User: How can an antibody grip a site where charged lysines and glutamates surround a loop of exposed backbone and a small hydrophobic patch? The protein is a putative bacterial helix-turn-helix transcriptional regulator.

Target: MIKVKLRQAMQAFSGKTGEKVTYNEIAEKTGLSKSTLEAIGSRQDYNTTLATINSLCKFFECDVSDLLEYTKE

Starting antibody Fv: VH: EVQLVQSGAEVKKPGASVKVSCKASGYTFTDYFMHWVRQAPGQGLEWIGYIDPEDGATTYARKFQGRVTMTADTSTSTVYMELSSLRSEDTAVYYCARMLSGITNAFAYWGQGTLVTVSS VL: DVQVTQSPSSLSASVGDRVTITCRSSQSVVYYYGKDLLSWYLHKPGKAPQLLIYEASTRASGVPDRFSGSGSGTDFTLTISSLQPEDFATYYCQQVDDNRFTFGQGTKVEIK

Predicted structure:
Amino acid sequence: MIKVKLRQAMQAFSGKTGEKVTYNEIAEKTGLSKSTLEAIGSRQDYNTTLATINSLCKFFECDVSDLLEYTKE
Amino acid sequence: EVQLVQSGAEVKKPGASVKVSCKASGYTFTDYFMHWVRQAPGQGLEWIGYIDPEDGATTYARKFQGRVTMTADTSTSTVYMELSSLRSEDTAVYYCARMLSGITNAFAYWGQGTLVTVSS
Amino acid sequence: DVQVTQSPSSLSASVGDRVTITCRSSQSVVYYYGKDLLSWYLHKPGKAPQLLIYEASTRASGVPDRFSGSGSGTDFTLTISSLQPEDFATYYCQQVDDNRFTFGQGTKVEIK
């Protein structure tokens, strides 16, 4: 199962920058909708695209492995 | 309109504590960290720390670690900063401040300031 | 900890003069989304600090265009192209490193 670690990425980024990262601010920078971000953050069964993952990695300046986790089962 | 309104001036003796409040309005209180910055007479601006009002998590400047405590009350949209074991060098104007928006590293909104005087 | 040094510590200038203030950080400031995260503030006695410039060169809303910021990496400059009577103040640069914030020591601008 692939999990999107959106909230963990938000917390890690805030720990580097000293700013609280909100869905509004991610949406403004990435062009993603707030409702898409809320769905990613709350639902592990939410379908998302590689384009969305790319936008989030660019926003957080992180690698895919910081954002996605594969758990066998 | 974002507004930060602080409590009034305080006079304290050395060794006492002071608790300054900052009431926020005009935005979603839990969406932003609240920072505290002070200025002692004849000195520059000095960052003290911040609190996440959503979960109460704090980060303090190393100089203040162990003497400062920040808390937030979401029901009143108010942040508190308590500084203990006061010394004369703690005499300063204390400001609460909020970042602009996005990742800007920029304090756009400031309280009016609270003068804390520590004297014998 | 990061050291942030402004130059000069104080200056005197006349209305209409061009004023330049420098800010130097002991290590590169945070670079994010194509911007150096370096801010400039104006502070007058008895008033709260006022954000002038953020992201090194972006003027905050309502800030007159006589204020401009430039620089990158470790070296930054605030320029006031034509000093006005209301520009008498102390100016601060500010950066972040590892979620801790550092202000420069300040530059006092006196108008004569």

Expert: It has to compensate for the water those polar groups lose while fitting the nonpolar surface between them. All structures and binding effects here are model predictions, with no assay behind them. Numbering is sequential along each chain. Binder residues are marked heavy or light, and all others are the target's.

User: Heavy Asp31 in CDR-H1 rests against target Thr22. What does D31Y do?

Expert: It brings a large predicted loss against the start. No reliable binding arrangement emerges, so there are no new contacts to read. The ring may be too bulky for this polar spot.

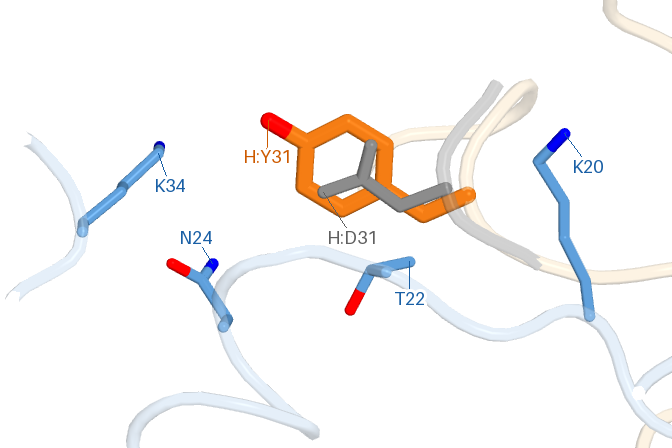
Heavy D31Y near target Lys20 and Thr22, with the old side chain gray, the new one orange and target residues blue. Dashes in these pictures mark polar contacts in a single prediction; the discussion ignores those that don't recur across predictions.

User: Heavy Asn105 in CDR-H3 hydrogen-bonds through its backbone to Glu19. What about N105D?

Expert: The prediction is essentially unchanged, so the start remains the working design. The backbone bond survives, which may be why a negative charge beside Glu19 is tolerated.

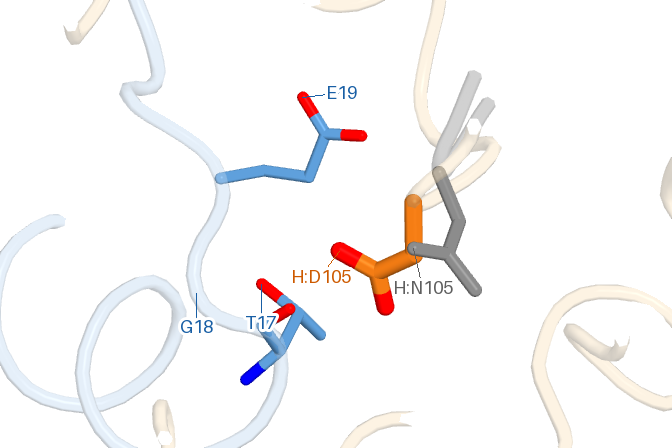
Heavy N105D beside target Thr17, Gly18 and Glu19.

User: The next mutant combines heavy F33Y and light Y32E. What do the original rings touch?

Expert: Heavy Phe33 lies across Ser14, Gly18, Glu19 and Lys20. Light Tyr32, in CDR-L1, meets Phe13 and Glu61 and hydrogen-bonds to the Phe59 backbone. The mutant comes out far behind in the prediction, with no dependable placement. The added hydroxyl might crowd the target loop, or the new glutamate might repel Glu61, but neither is tested alone.

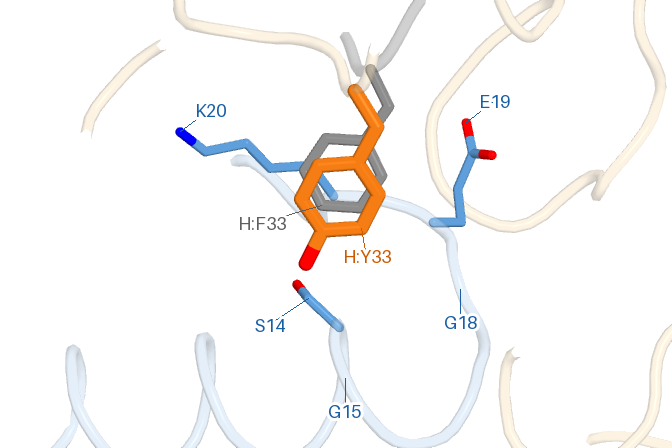
Heavy F33Y with target Ser14, Gly18, Glu19 and Lys20.

User: Light Val30 in CDR-L1 has no consistent target contact. How does V30L fare?

Expert: It is predicted to improve binding and enters the working design. The leucine reaches Thr17, so its extra length probably covers surface that valine leaves open.

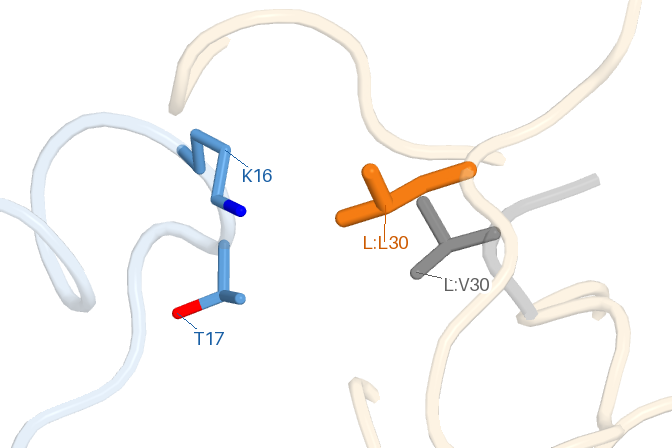
Light V30L beside target Lys16 and Thr17.

User: What if heavy G102Y is paired with light Y32L? The glycine's backbone bonds to Glu25, and the tyrosine contacts Phe13, Phe59 and Glu61.

Expert: The pair comes out level in the prediction and is not kept. Heavy Tyr102 touches and hydrogen-bonds to Glu28, while light Leu32 still meets Phe13 and Glu61. Light Tyr33 takes over the bond to the Phe59 backbone, so gains and losses may cancel.

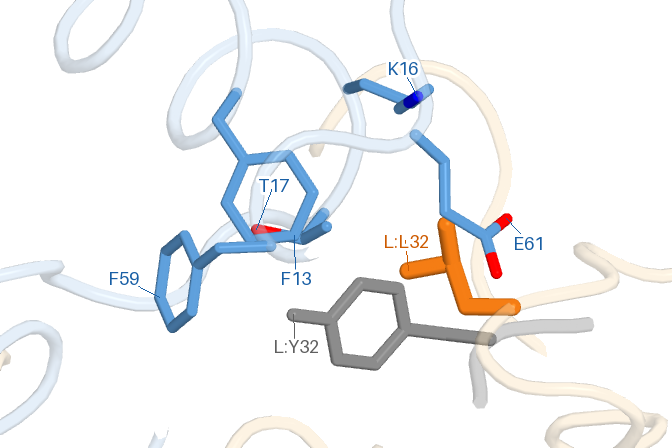
Light Y32L with target Phe13, Phe59 and Glu61.

User: Heavy Thr104 and Asn105 both bond to Glu19 through their backbones. What happens with T104P and N105G together?

Expert: This mutant is expected to be a weaker binder. Heavy Pro104 leans on Thr17 and Glu19, but both original bonds go, even though heavy Gly102 picks up one to Glu19. Proline has no amide hydrogen to donate and glycine loosens a loop, so either could be responsible.

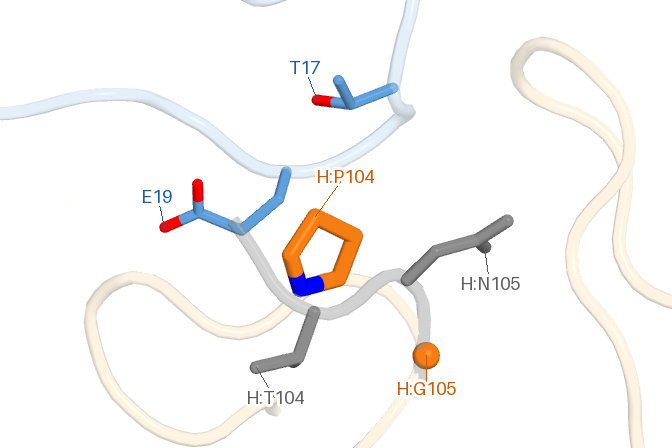
Heavy T104P and N105G beside target Thr17 and Glu19.

User: Heavy Tyr32 only grazes Lys20 and Glu25, and heavy Ser101 grazes Glu19 and Glu25. What about Y32D with S101K?

Expert: They are predicted to impair binding severely. Heavy Asp32 puts negative charge near Glu25, heavy Lys101 forms no salt bridge, and heavy Asp31 loses Thr22. Repulsion or an unpaired lysine may contribute, though the effects cannot be separated.

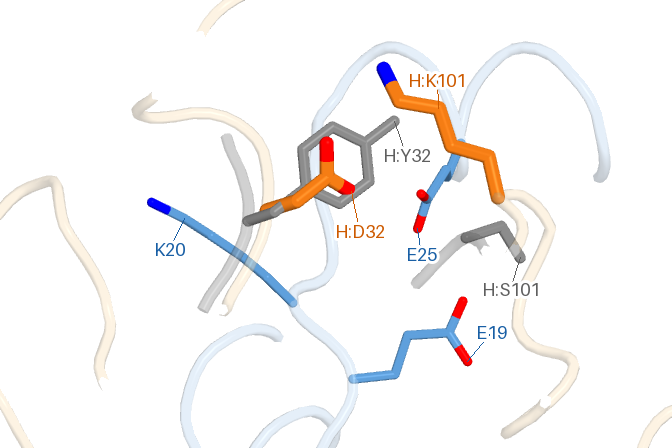
Heavy S101K and Y32D with target Glu19, Lys20 and Glu25.

User: Suppose heavy Y32D comes instead with light Y32R, replacing the ring by Phe13, Phe59 and Glu61.

Expert: Predicted binding holds about steady, and the working design stays. Light Arg32 keeps Phe13 and forms a salt bridge with Glu61, perhaps offset by nearby Lys16. Heavy Asp32 merely brushes Lys20. Its tolerance here casts suspicion on heavy S101K in the previous mutant, without isolating it.

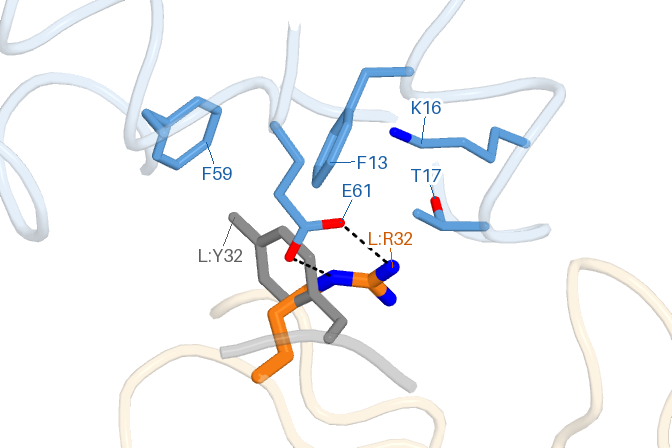
Light Y32R among target Phe13, Lys16 and Glu61.

User: Heavy Ile103 in CDR-H3 nestles against Phe13, Lys29 and Phe59, with a backbone bond to Glu19. What does I103R do?

Expert: It comes out behind in the prediction. The arginine makes a salt bridge with Glu25 and hydrogen bonds to Thr17 and the target loop's backbone. However, heavy Gly102 loses its bond to Glu25, light Tyr33 its bond to Glu61, and light Leu30 its contact with Thr17. The new polar contacts apparently fail to repay that disruption.

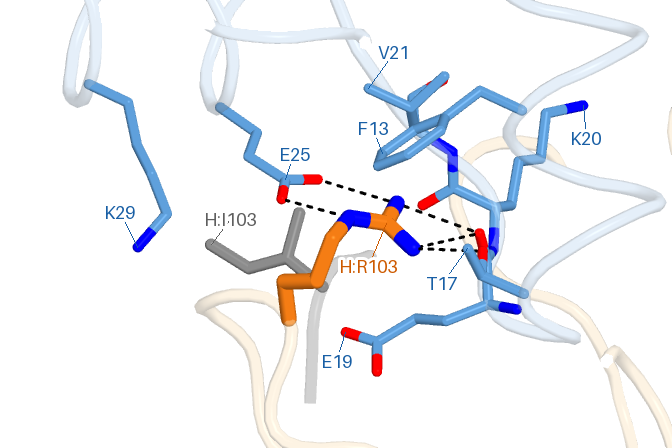
Heavy I103R with target Phe13, Thr17, Glu19 and Glu25.

User: And heavy I103W, replacing the same isoleucine?

Expert: That is expected to be a much weaker binder. Tryptophan contacts Phe13, Val21, Glu25 and Phe59, but the backbone bond to Glu19 disappears. Its bulk may displace the main chain, which suggests that size matters here as well as hydrophobicity.

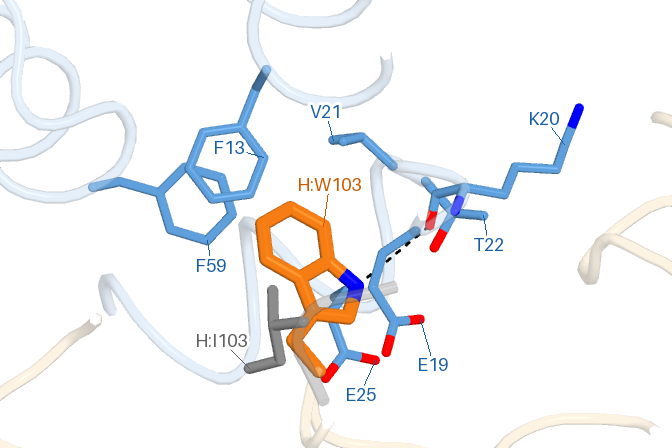
Heavy I103W with target Phe13, Val21, Glu25 and Phe59.

User: Heavy Asp31 touches Thr22, and heavy Glu54 in CDR-H2 forms a salt bridge with Lys20. How do D31E and E54H fare together?

Expert: The result is a predicted loss. Heavy Glu31 only skims Lys20 and Thr22, and heavy His54 hardly reaches Lys20. Losing the charge pair is a plausible cause, but so is the looser fit at Thr22.

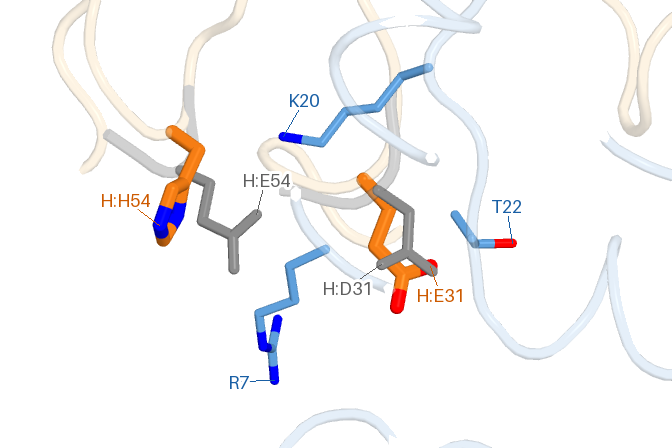
Heavy D31E and E54H near target Lys20 and Thr22.

User: What about heavy Y32Q alone, where the tyrosine sits at the fringe of Lys20 and Glu25?

Expert: It makes no appreciable difference to the prediction and is left out. Glutamine has the same marginal contacts, so the ring seems to contribute little.

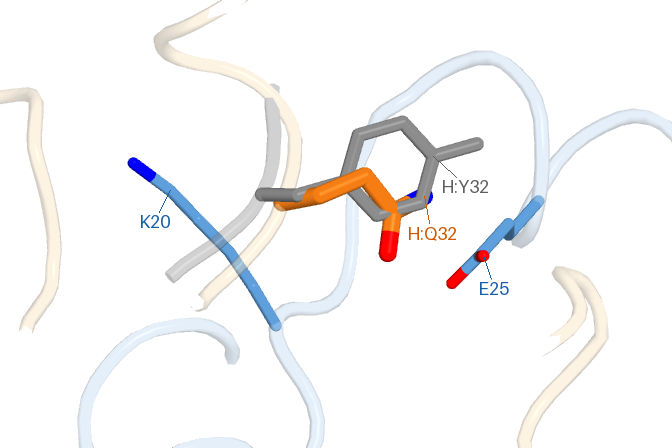
Heavy Y32Q beside target Lys20 and Glu25.

User: Light Asp97 in CDR-L3 makes faint contact with Lys16. What does D97W change?

Expert: The mutant ties with the working design in the prediction and is not adopted. Tryptophan also just brushes Lys16, probably too peripheral to bury its ring against the target.

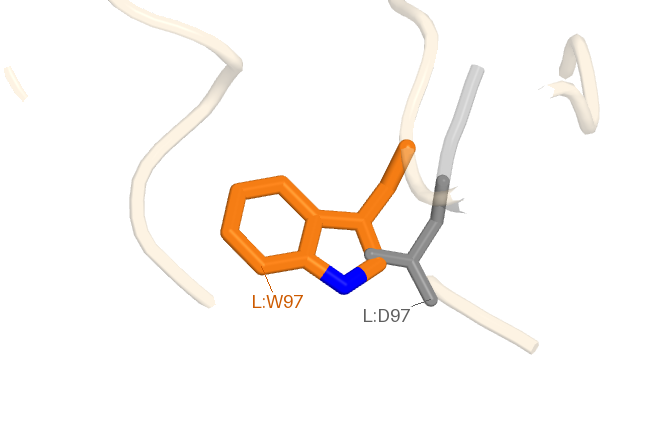
Light D97W, with no target residue near enough to draw.

User: Next is heavy N105S with light F101I. The asparagine touches and bonds to Glu19, while the phenylalanine, in CDR-L3, covers Gly18.

Expert: This mutant comes out ahead in the prediction, and both substitutions join light V30L in the working design. Heavy Ser105 keeps the backbone bond to Glu19 and adds a hydrogen bond to the Thr17 backbone. Light Ile101 has no lasting target contact and heavy Tyr50 leaves Gly18, but heavy Met99 now meets Gly18 and light Val96 meets Thr17. Smaller side chains may let the target loop settle better, though neither substitution can take sole credit.

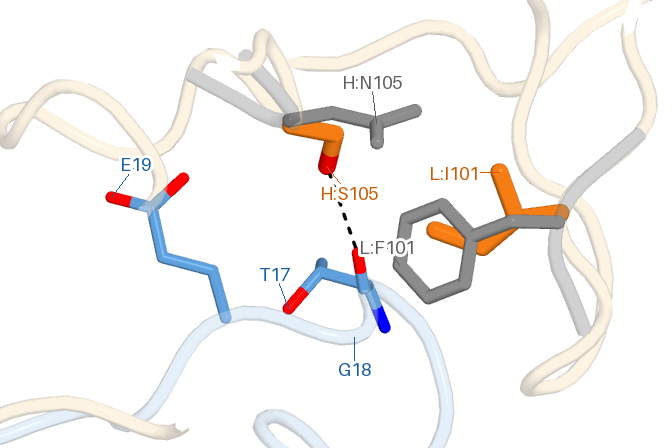
Heavy N105S and light F101I around target Thr17, Gly18 and Glu19.

User: Heavy Leu100 scarcely meets Glu19, while light Tyr32 now lies against Phe13, Lys29, Phe59 and Glu61. What about heavy L100F with light Y32V?

Expert: Binding is expected to stay about the same, so neither is carried forward. Heavy Phe100 remains marginal, and light Val32 largely withdraws from the target. Light Tyr33 may compensate, since it gains contact with Phe13 and a bond to the Phe59 backbone.

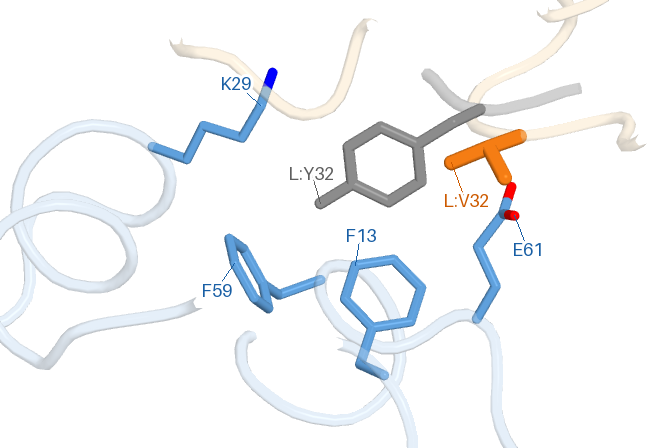
Light Y32V with target Phe13, Lys29, Phe59 and Glu61.

User: Light Tyr31 in CDR-L1 has a glancing contact with Glu61. What does Y31Q do?

Expert: It is neutral in the prediction, leaving the working design as it is. Glutamine is just as peripheral. Elsewhere, light Tyr33 settles against Glu61 and heavy Ile103 loses its backbone bond to Glu19, so losing that bond need not be costly in itself.

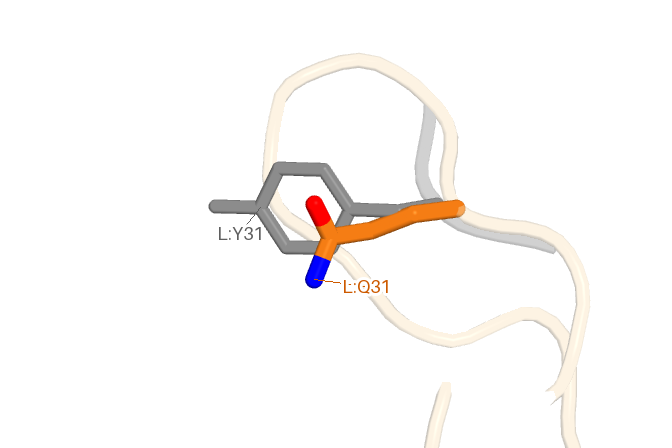
Light Y31Q, with no target residue within drawing distance.

User: And light Y31Q together with light N99G? That CDR-L3 asparagine rests on Gly15 and bonds backbone to backbone with Gly15 and Lys16.

Expert: The pair yields a predicted gain, and both are kept. Light Gly99 retains the backbone bonds, light Gln31 stays marginal, heavy Tyr50 regains Gly18, and light Tyr33 again lies against Glu61. Since Y31Q alone is neutral, N99G is the likely driver, at least in this pairing. Glycine may adopt the required backbone shape with less strain.

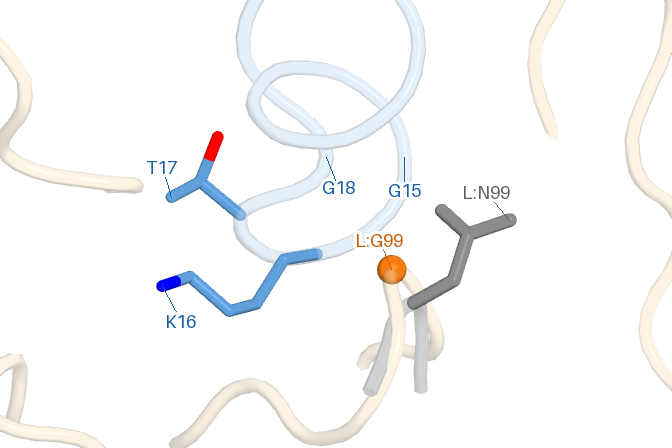
Light N99G beside target Gly15, Lys16, Thr17 and Gly18.

User: Which design is best overall?

Expert: It carries heavy N105S with light V30L, Y31Q, N99G and F101I. It is expected to be a much stronger binder than the start, and its interface is modelled with confidence.

Final design: VH: EVQLVQSGAEVKKPGASVKVSCKASGYTFTDYFMHWVRQAPGQGLEWIGYIDPEDGATTYARKFQGRVTMTADTSTSTVYMELSSLRSEDTAVYYCARMLSGITSAFAYWGQGTLVTVSS VL: DVQVTQSPSSLSASVGDRVTITCRSSQSVLQYYGKDLLSWYLHKPGKAPQLLIYEASTRASGVPDRFSGSGSGTDFTLTISSLQPEDFATYYCQQVDDGRITFGQGTKVEIK

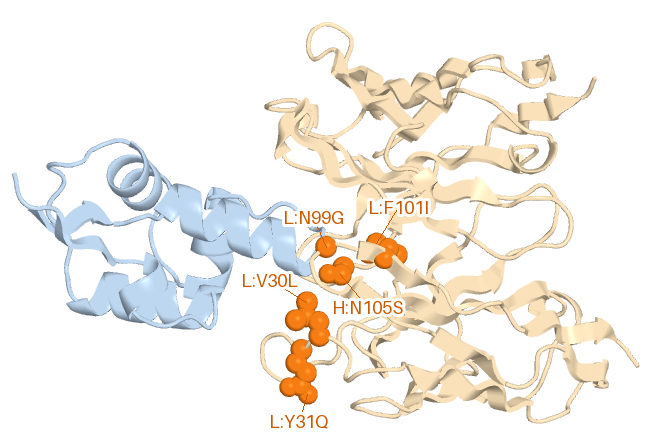
The final complex, with the target pale blue, the binder pale orange and side chains that differ from the start as orange spheres.

User: What does this target want from a binder?

Expert: The predictions favor a close fit around the target stretch from Gly15 to Lys20. The backbone of heavy residues 103 to 105 holds Glu19, heavy Phe33 lays an aromatic ring across the loop, and the acidic heavy Asp52 and Glu54 pair with Lys20. Nearby, the short heavy Asp31 meets Thr22. Compact residues are favored around this stretch, namely glycine at light 99 and serine at heavy 105 together with isoleucine at light 101, while light 30 benefits from leucine's reach toward Thr17.

At Phe13, the predictions prefer a medium-sized hydrophobic residue, heavy Ile103, to arginine or tryptophan. Light Tyr32 and Tyr33 cover Phe59 and Glu61, although light 32 accepts leucine, valine or arginine in the pairs tried. Fringe positions such as heavy 32, light 31 and light 97 respond little to their single substitutions.

The predictions argue against a bulky ring at heavy 31 or 103. With less certainty, because the substitutions come in pairs, they also argue against proline and glycine at heavy 104 and 105, lysine at heavy 101, tyrosine at heavy 33, an acid facing Glu61, and removing an acidic partner of Lys20.